# Shaping a nanobody against a sigma factor domain protein

The target was an RNA polymerase sigma factor 70 region 4 type 2 domain-containing protein from Planctomycetota: MTAEAVGNPSDENADELTRIRLARAGDAAAWAELFEPHRARLRRIIDLRLDRRVRGRIDPSDVVQEVAIEAVRLLPKYLETPEMPLFLWLRWLTGKTMQALHRRHLGVQAREVGREVRLDNWPMPEASSVAIAAQLVDKAYTPSRAAARSEQKLRLQQAIDSLDPIDREVLVLRHFEELTAEESARVLGIDRSAASKRYMRALKRLKAHIEAMPGGAGSFRL

The starting binder was a 120-residue nanobody: QVQLQESGGGLVQAGGSLRLSCAASGSIFIIVSMGWYRQAPGKEREQVAGIMLLGTTHYADSVKGRFTISRDNDTVYLQMNSLKPEDTAVYYCAAKVVLPDSGGPIEEYWGQGTQVTVSS

Structure prediction before any mutation:
Amino acid sequence: MTAEAVGNPSDENADELTRIRLARAGDAAAWAELFEPHRARLRRIIDLRLDRRVRGRIDPSDVVQEVAIEAVRLLPKYLETPEMPLFLWLRWLTGKTMQALHRRHLGVQAREVGREVRLDNWPMPEASSVAIAAQLVDKAYTPSRAAARSEQKLRLQQAIDSLDPIDREVLVLRHFEELTAEESARVLGIDRSAASKRYMRALKRLKAHIEAMPGGAGSFRL
Amino acid sequence: QVQLQESGGGLVQAGGSLRLSCAASGSIFIIVSMGWYRQAPGKEREQVAGIMLLGTTHYADSVKGRFTISRDNDTVYLQMNSLKPEDTAVYYCAAKVVLPDSGGPIEEYWGQGTQVTVSS
Repeated sequence: MTAEAVGNPSDENADELTRIRLARAGDAAAWAELFEPHRARLRRIIDLRLDRRVRGRIDPSDVVQEVAIEAVRLLPKYLETPEMPLFLWLRWLTGKTMQALHRRHLGVQAREVGREVRLDNWPMPEASSVAIAAQLVDKAYTPSRAAARSEQKLRLQQAIDSLDPIDREVLVLRHFEELTAEESARVLGIDRSAASKRYMRALKRLKAHIEAMPGGAGSFRL
Repeated sequence: QVQLQESGGGLVQAGGSLRLSCAASGSIFIIVSMGWYRQAPGKEREQVAGIMLLGTTHYADSVKGRFTISRDNDTVYLQMNSLKPEDTAVYYCAAKVVLPDSGGPIEEYWGQGTQVTVSS
């Protein structure tokens, strides 16, 4: 059987609507089934965007749990006029939750840092170049080479820091948060084709920054 | 999508040398590591050598001092000197890359392999 037969959208939508109805009526199991497919994606957002000073006080898993609790409370209002897919609504709520945590635990310091990316009316804490670089290094290299890994991480962090904020955000959305082209376009407030072109441009610019720095692939010819 | 193409394999007498090449091609991609692996008949695939983004290299103990990995942009090389019959295997190039539309932050690609045969 093909993947299309397994993933029939009409059957999945009907099951989702049933779960939504039950969750609205207070069925905890139905809510868990609606939320669980998105947990990993929301965790990735938190891993990239929760300020390190807050992360030392609050575990990212607790942030996901807080989002899930707040989503249950707000679910009836969302369902009255669902203006966006469930995942994007949960992502928006995750951003609001992180910003509230940053204000509560960092206060004036958080505001003075001013590290928000504003795309339309979807303010989101800026993704950490340290976190982005760490994810690349963790996937690319074995743990047994700590000093070499640290050097690679610093190079990648510097290249990421050299990107314009919008290029970095597009890269984070598509590549690290793994939003679809359609989801990314919605968040960015542009059409799907433009979002895809910006993603390709961001990758080309990242490659250029990596190659331009001392010891880069293009300059390391010995 | 990234394609890796190996070349340079063949038959050589013990004590001889070969130089393997692996060229990566495709649309936009960023190579963060490349390496050479080998698989002899009836054995599991093992890493022979690798090279990281900044040029840091590493080698299996069985080839240290005889093999040298190097990289020029999107091409990686393996210089194999003082070859032994035990080096006979299919040699594979692998790369870990950042590219669009992958299943995660890093995707791994493999070449089709090139046969190296060292006769005694």

The site comprised several target helices and a loop around Y141. The binder's CDR1 lay against the helix bearing M200, L203 and K207, CDR2 surrounded target Q152, and CDR3 reached target R174, H175 and F176. All three also met the target loop.

All structures and binding outcomes here were predicted by computation, and none came from an assay. Numbering is sequential along each chain, not by an antibody scheme, and every residue numbered above 120 belongs to the target. Each mutant was built on the baseline, the best design so far, and compared with it.

## The three binder loops on the target helices

The first mutant combined M52I, G55F and S102L. Binder M52 had packed against target Y141, A148, R149 and Q152, while G55 had grazed F220 and S102 had grazed H175. The predicted effect was much weaker binding. No reliable pose emerged. Branched isoleucine may have lacked methionine's reach, or phenylalanine may have crowded the glycine position, but the swaps could not be separated.

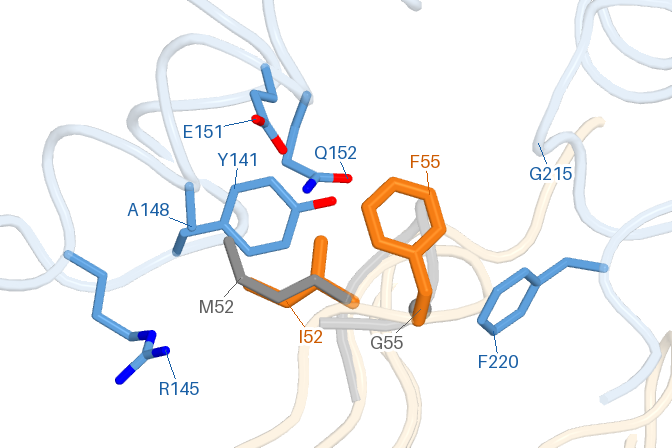
M52I and G55F are overlaid on the earlier pose near target Y141, A148, Q152 and F220, with old side chains gray, new ones orange and target residues blue. Only one of the repeated predictions is pictured each time, with dashes for its possible hydrogen bonds; only those that persist from model to model count as bonds in the text.

Next came F29L, P100E and D101E. Binder F29 had made a backbone hydrogen bond to target K207, P100 had rested on Y199, M200 and L203, and D101 had formed a salt bridge with R174. With these swaps introduced, predicted affinity fell sharply, and the binder could not be placed with confidence. P100E was a plausible cause, since it put a flexible, charged residue where a rigid ring had covered a hydrophobic patch.

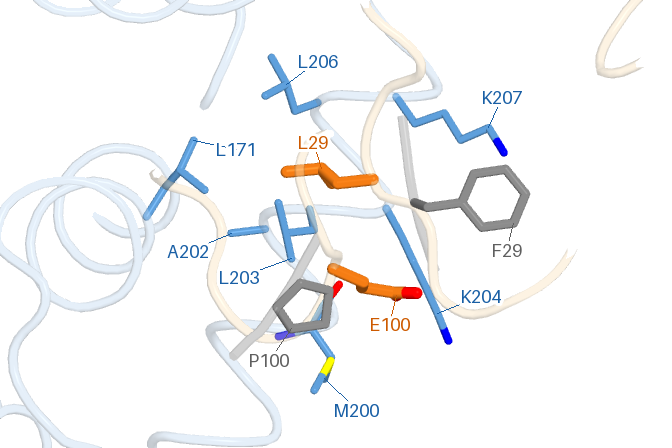
F29L and P100E are overlaid on the earlier pose near target M200, L203 and K207.

I30Y was paired with G104V. Binder I30 had packed against target L206 and K207, whereas G104 had only brushed H175 and E178. This mutant's modelled grip was far looser than before, and its pose was uncertain. Both swaps added bulk, perhaps more than their surroundings allowed.

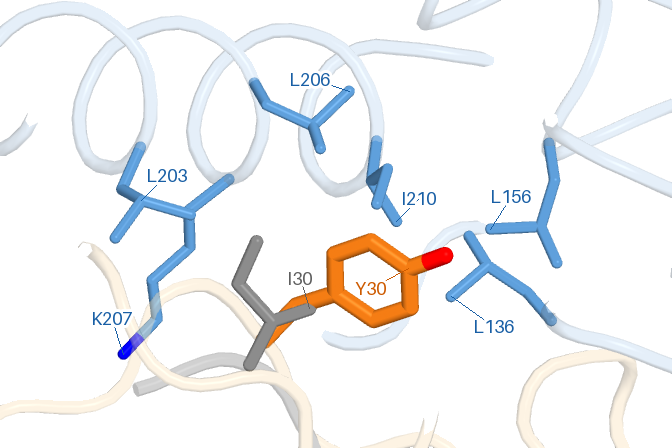
I30Y is overlaid on the earlier pose near target L203, L206, K207 and I210.

## The Y141 loop and neighboring helices

S33A, L54S and K96D were also made on the starting design. Binder S33 had touched target Y141, and K96 had touched A140. L54 had lain against E151, Q152 and R155, with a backbone hydrogen bond to Q152. Taken together, the swaps were predicted to favor binding, and all three entered the baseline.

D96 now packed against target A140 and Y141 and hydrogen-bonded to the backbone of Y141 and T142, as well as to the T142 side chain. A33 grazed T142, and S54 stayed against E151 and R155. The pose shifted, bringing framework Q47 onto target P143 and moving the backbone hydrogen bond of binder V32 from Y141 to Q152. A short carboxylate accepts hydrogen bonds from backbone amides as lysine cannot, which may explain the gain, although K96D was not tested alone.

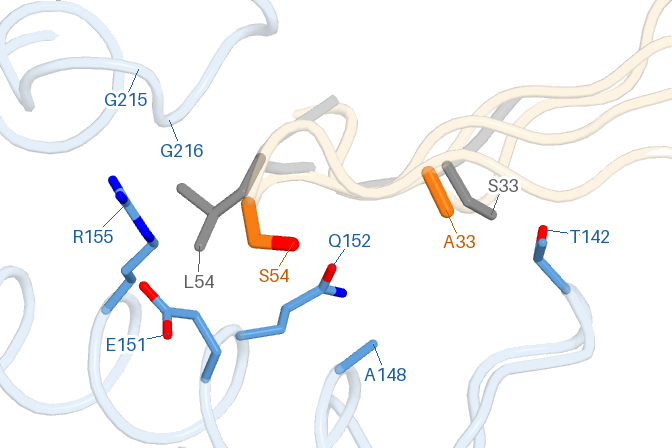
L54S and S33A are shown with target T142, E151, Q152 and R155.

The next mutant carried I30T and L53K. Binder I30 had contacted target L206 and K207. L53 had nestled against Q152, L156 and I210, with a backbone hydrogen bond to Q152. The prediction flagged a possible large loss of affinity and gave no dependable pose. Placing lysine's charge beside two hydrophobic side chains was probably costly, though I30T may have contributed.

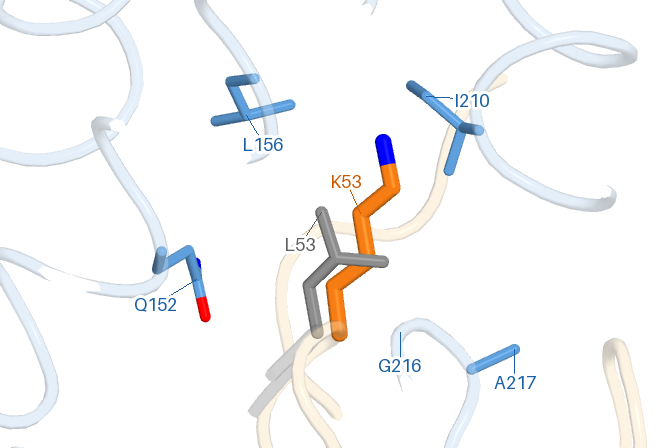
L53K is overlaid on the earlier pose near target Q152, L156 and I210.

G55L, D96L and V98I followed. Binder G55 had skimmed target G215, D96 had hydrogen-bonded to Y141 and T142, and V98 had leaned on L136. Following these swaps, the modelled complex showed severely impaired binding and no trustworthy arrangement. Leucine's side chain could not replace aspartate's hydrogen bonds, a likely reason, but losing glycine at position 55 may also have mattered.

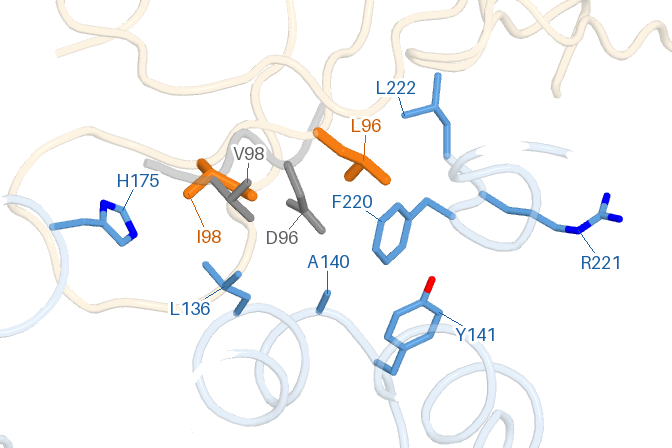
D96L and V98I are shown with target L136, A140, Y141 and H175.

G104H was then combined with E108F. Binder G104 had made a backbone hydrogen bond to target H175, and E108 had lain against Y141. The expected effect was stronger binding, and both swaps were carried forward.

F108 kept the contact with target Y141, while H104 only brushed H175 and E178. Elsewhere, S54 gained a backbone hydrogen bond to Q152, V98 met H175 and P100 met Y199, while I28 and L99 lost some packing. An aromatic ring plausibly suited the target tyrosine better than a carboxylate had, but neither swap could be credited alone.

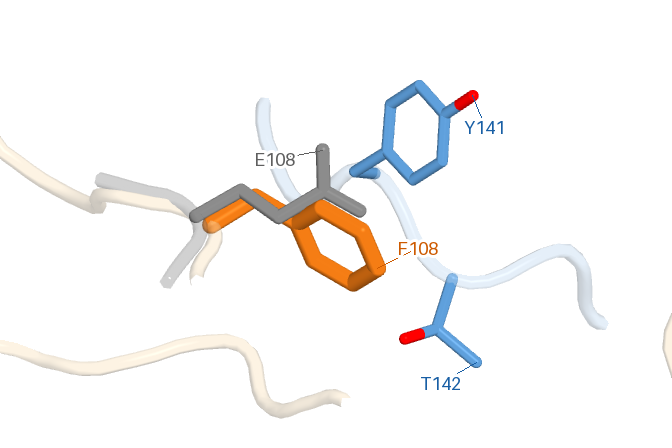
E108F is shown with target Y141 and T142.

## Around target Q152 and L156

F29K and L53V were tried together. Binder F29 had made a backbone hydrogen bond to target K207, and L53 had contacted Q152, L156 and I210. The mutant's predicted grip was much looser than the baseline's, with no convincing pose. Valine may have been too short to reach the hydrophobic patch, or the new lysine may have been repelled by target K207.

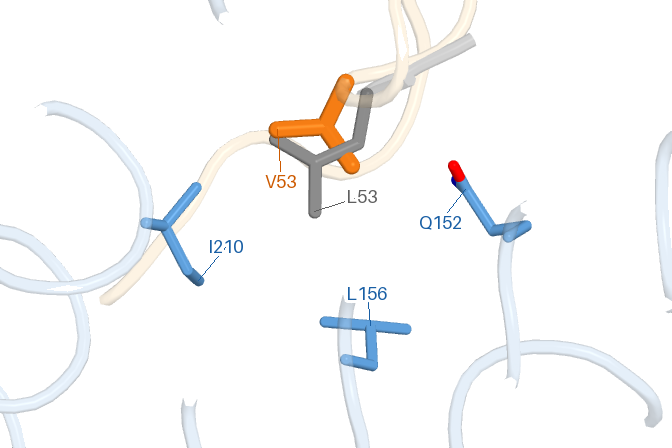
L53V is overlaid on the earlier pose near target Q152, L156 and I210.

Another mutant joined V32E to P105T. Binder V32 had formed a backbone hydrogen bond to target Q152, and P105 had formed one to H175 while resting on F176. With the pair introduced, computed affinity dropped steeply, and the new contacts could not be assigned. Glutamate may have buried a charge, and removing proline may have loosened CDR3.

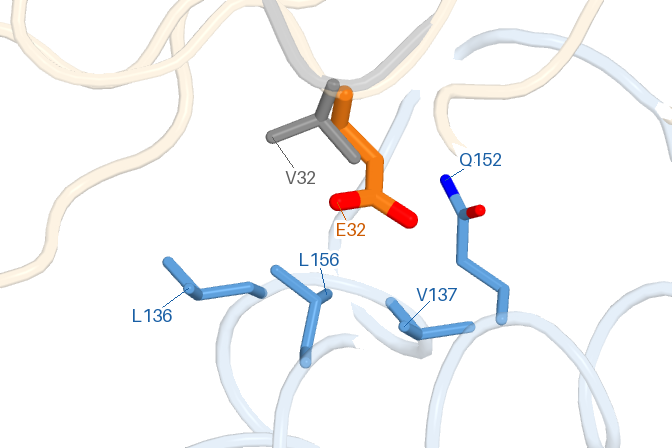
V32E is overlaid on the earlier pose near target L136, V137, Q152 and L156.

L53I and S54F changed adjacent CDR2 positions. Binder L53 had packed against target Q152, L156 and I210, and S54 against E151, each with a backbone hydrogen bond to Q152. Taken as a pair, the swaps appeared to favor binding in the model, and they joined the baseline.

I53 retained packing with target Q152 and I210. F54 kept its backbone hydrogen bond and spread across Q152, R155, L156, I210, M213 and G216. Binder T56 gained a hydrogen bond to Q152 as positions 32 and 53 lost theirs. The large ring probably covered a hydrophobic surface beyond serine's reach, though the share due to L53I was unknown.

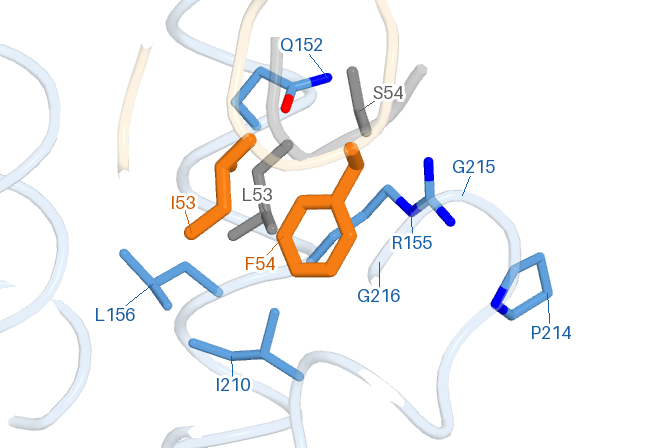
S54F and L53I are shown with target Q152, R155, L156 and I210.

F54V, L99Y and P105G came next. Binder F54 had covered that broad patch, L99 had lightly touched target H175 and Y199, and P105 had held H175 and F176. The set was flagged for a large predicted loss of affinity, and no pose was credible. Valine presumably gave up much of the ring's packing, while glycine or the bulkier tyrosine may have disturbed CDR3.

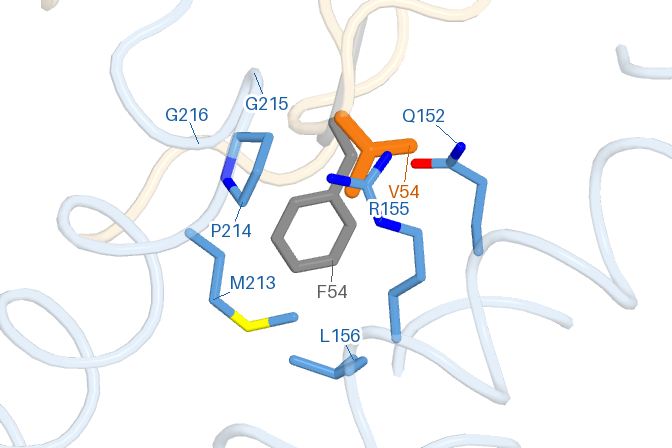
F54V is overlaid on the earlier pose near target Q152, R155, L156 and M213.

## CDR1 between target T142 and K207

A33S was paired with H58N. Binder A33 had sat against target T142, and H58, in CDR2, had grazed P143. Following the swaps, the complex showed essentially unchanged predicted binding, and the baseline was retained. S33 added a hydrogen bond to T142, and N58 remained peripheral. The new bond may only have repaid the cost of removing water from the hydroxyl.

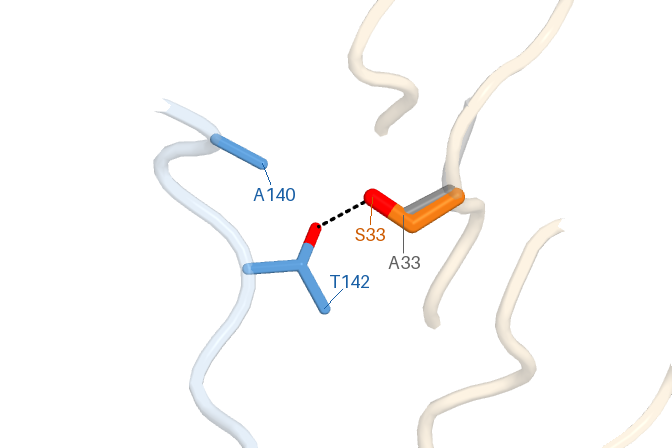
A33S is shown with target A140 and T142.

I30T was then combined with V98I and L99V. Binder I30 had packed against target L206 and K207, V98 had met L136 and H175, and L99 had skimmed H175 and Y199. The predicted effect was neither stronger nor weaker binding, so the swaps were not kept. T30 held K207 but lost L206, while I98 and V99 preserved the earlier contacts, suggesting that these small changes left the fit largely intact.

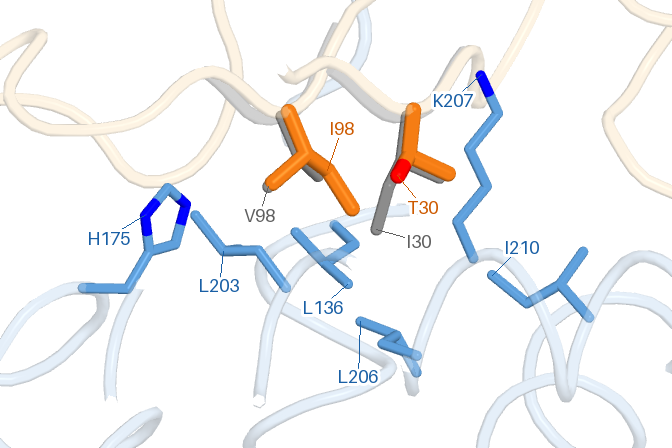
V98I and I30T are shown with target L136, H175, L206 and K207.

Another mutant brought I30T and A33S together. Binder I30 had rested on target L206 and K207, and A33 on T142. With both introduced, predicted affinity fell greatly, and no reliable pose was found. Each swap had been tolerated with other partners, and the contacts did not explain the difference. Two polar replacements in CDR1 may have been too much at once.

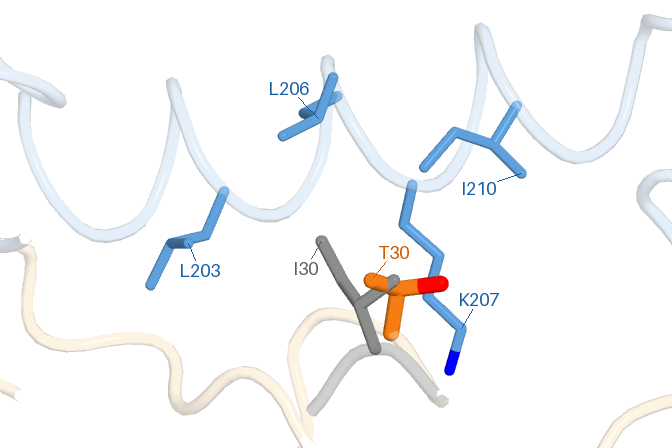
I30T is overlaid on the earlier pose near target L203, L206, K207 and I210.

## The whole interface

The best design carried S33A, L53I, L54F, K96D, G104H and E108F, and was predicted to bind far better than the start, with a confidently modelled interface.

Its sequence was: QVQLQESGGGLVQAGGSLRLSCAASGSIFIIVAMGWYRQAPGKEREQVAGIMIFGTTHYADSVKGRFTISRDNDTVYLQMNSLKPEDTAVYYCAADVVLPDSGHPIEFYWGQGTQVTVSS

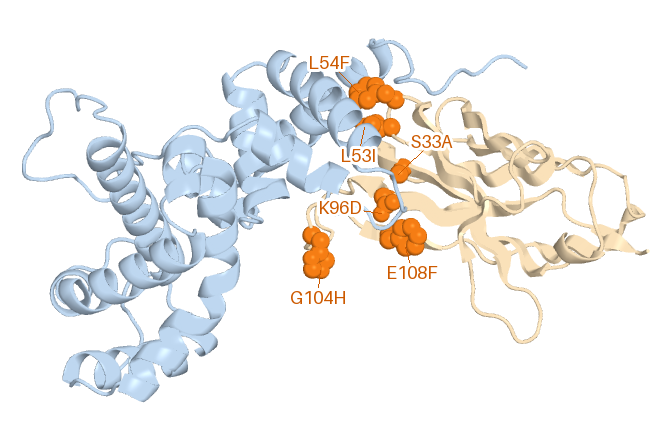
The final complex is shown with the target pale blue, the binder pale orange and side chains that differ from the start as orange spheres.

The predictions favored a short hydrogen-bond acceptor, D96, against the target's Y141–T142 loop, with aromatic F108 beside Y141. In CDR2 they favored flexible M52, leucine or isoleucine at 53, and a large hydrophobic ring at 54 reaching target L156, I210 and M213. The best design also kept nonpolar I28, I30 and P100 along the target helix from Y199 to K207, P105 on F176, and acidic D74 and D101 opposite K207 and R174.

The predictions disfavored mutants that put charges at binder positions 32, 53 or 100, added bulk at 30 or 55, replaced P105 or D96, or made both 30 and 33 polar. Because every mutant held several swaps, these preferences applied most securely to the combinations tried.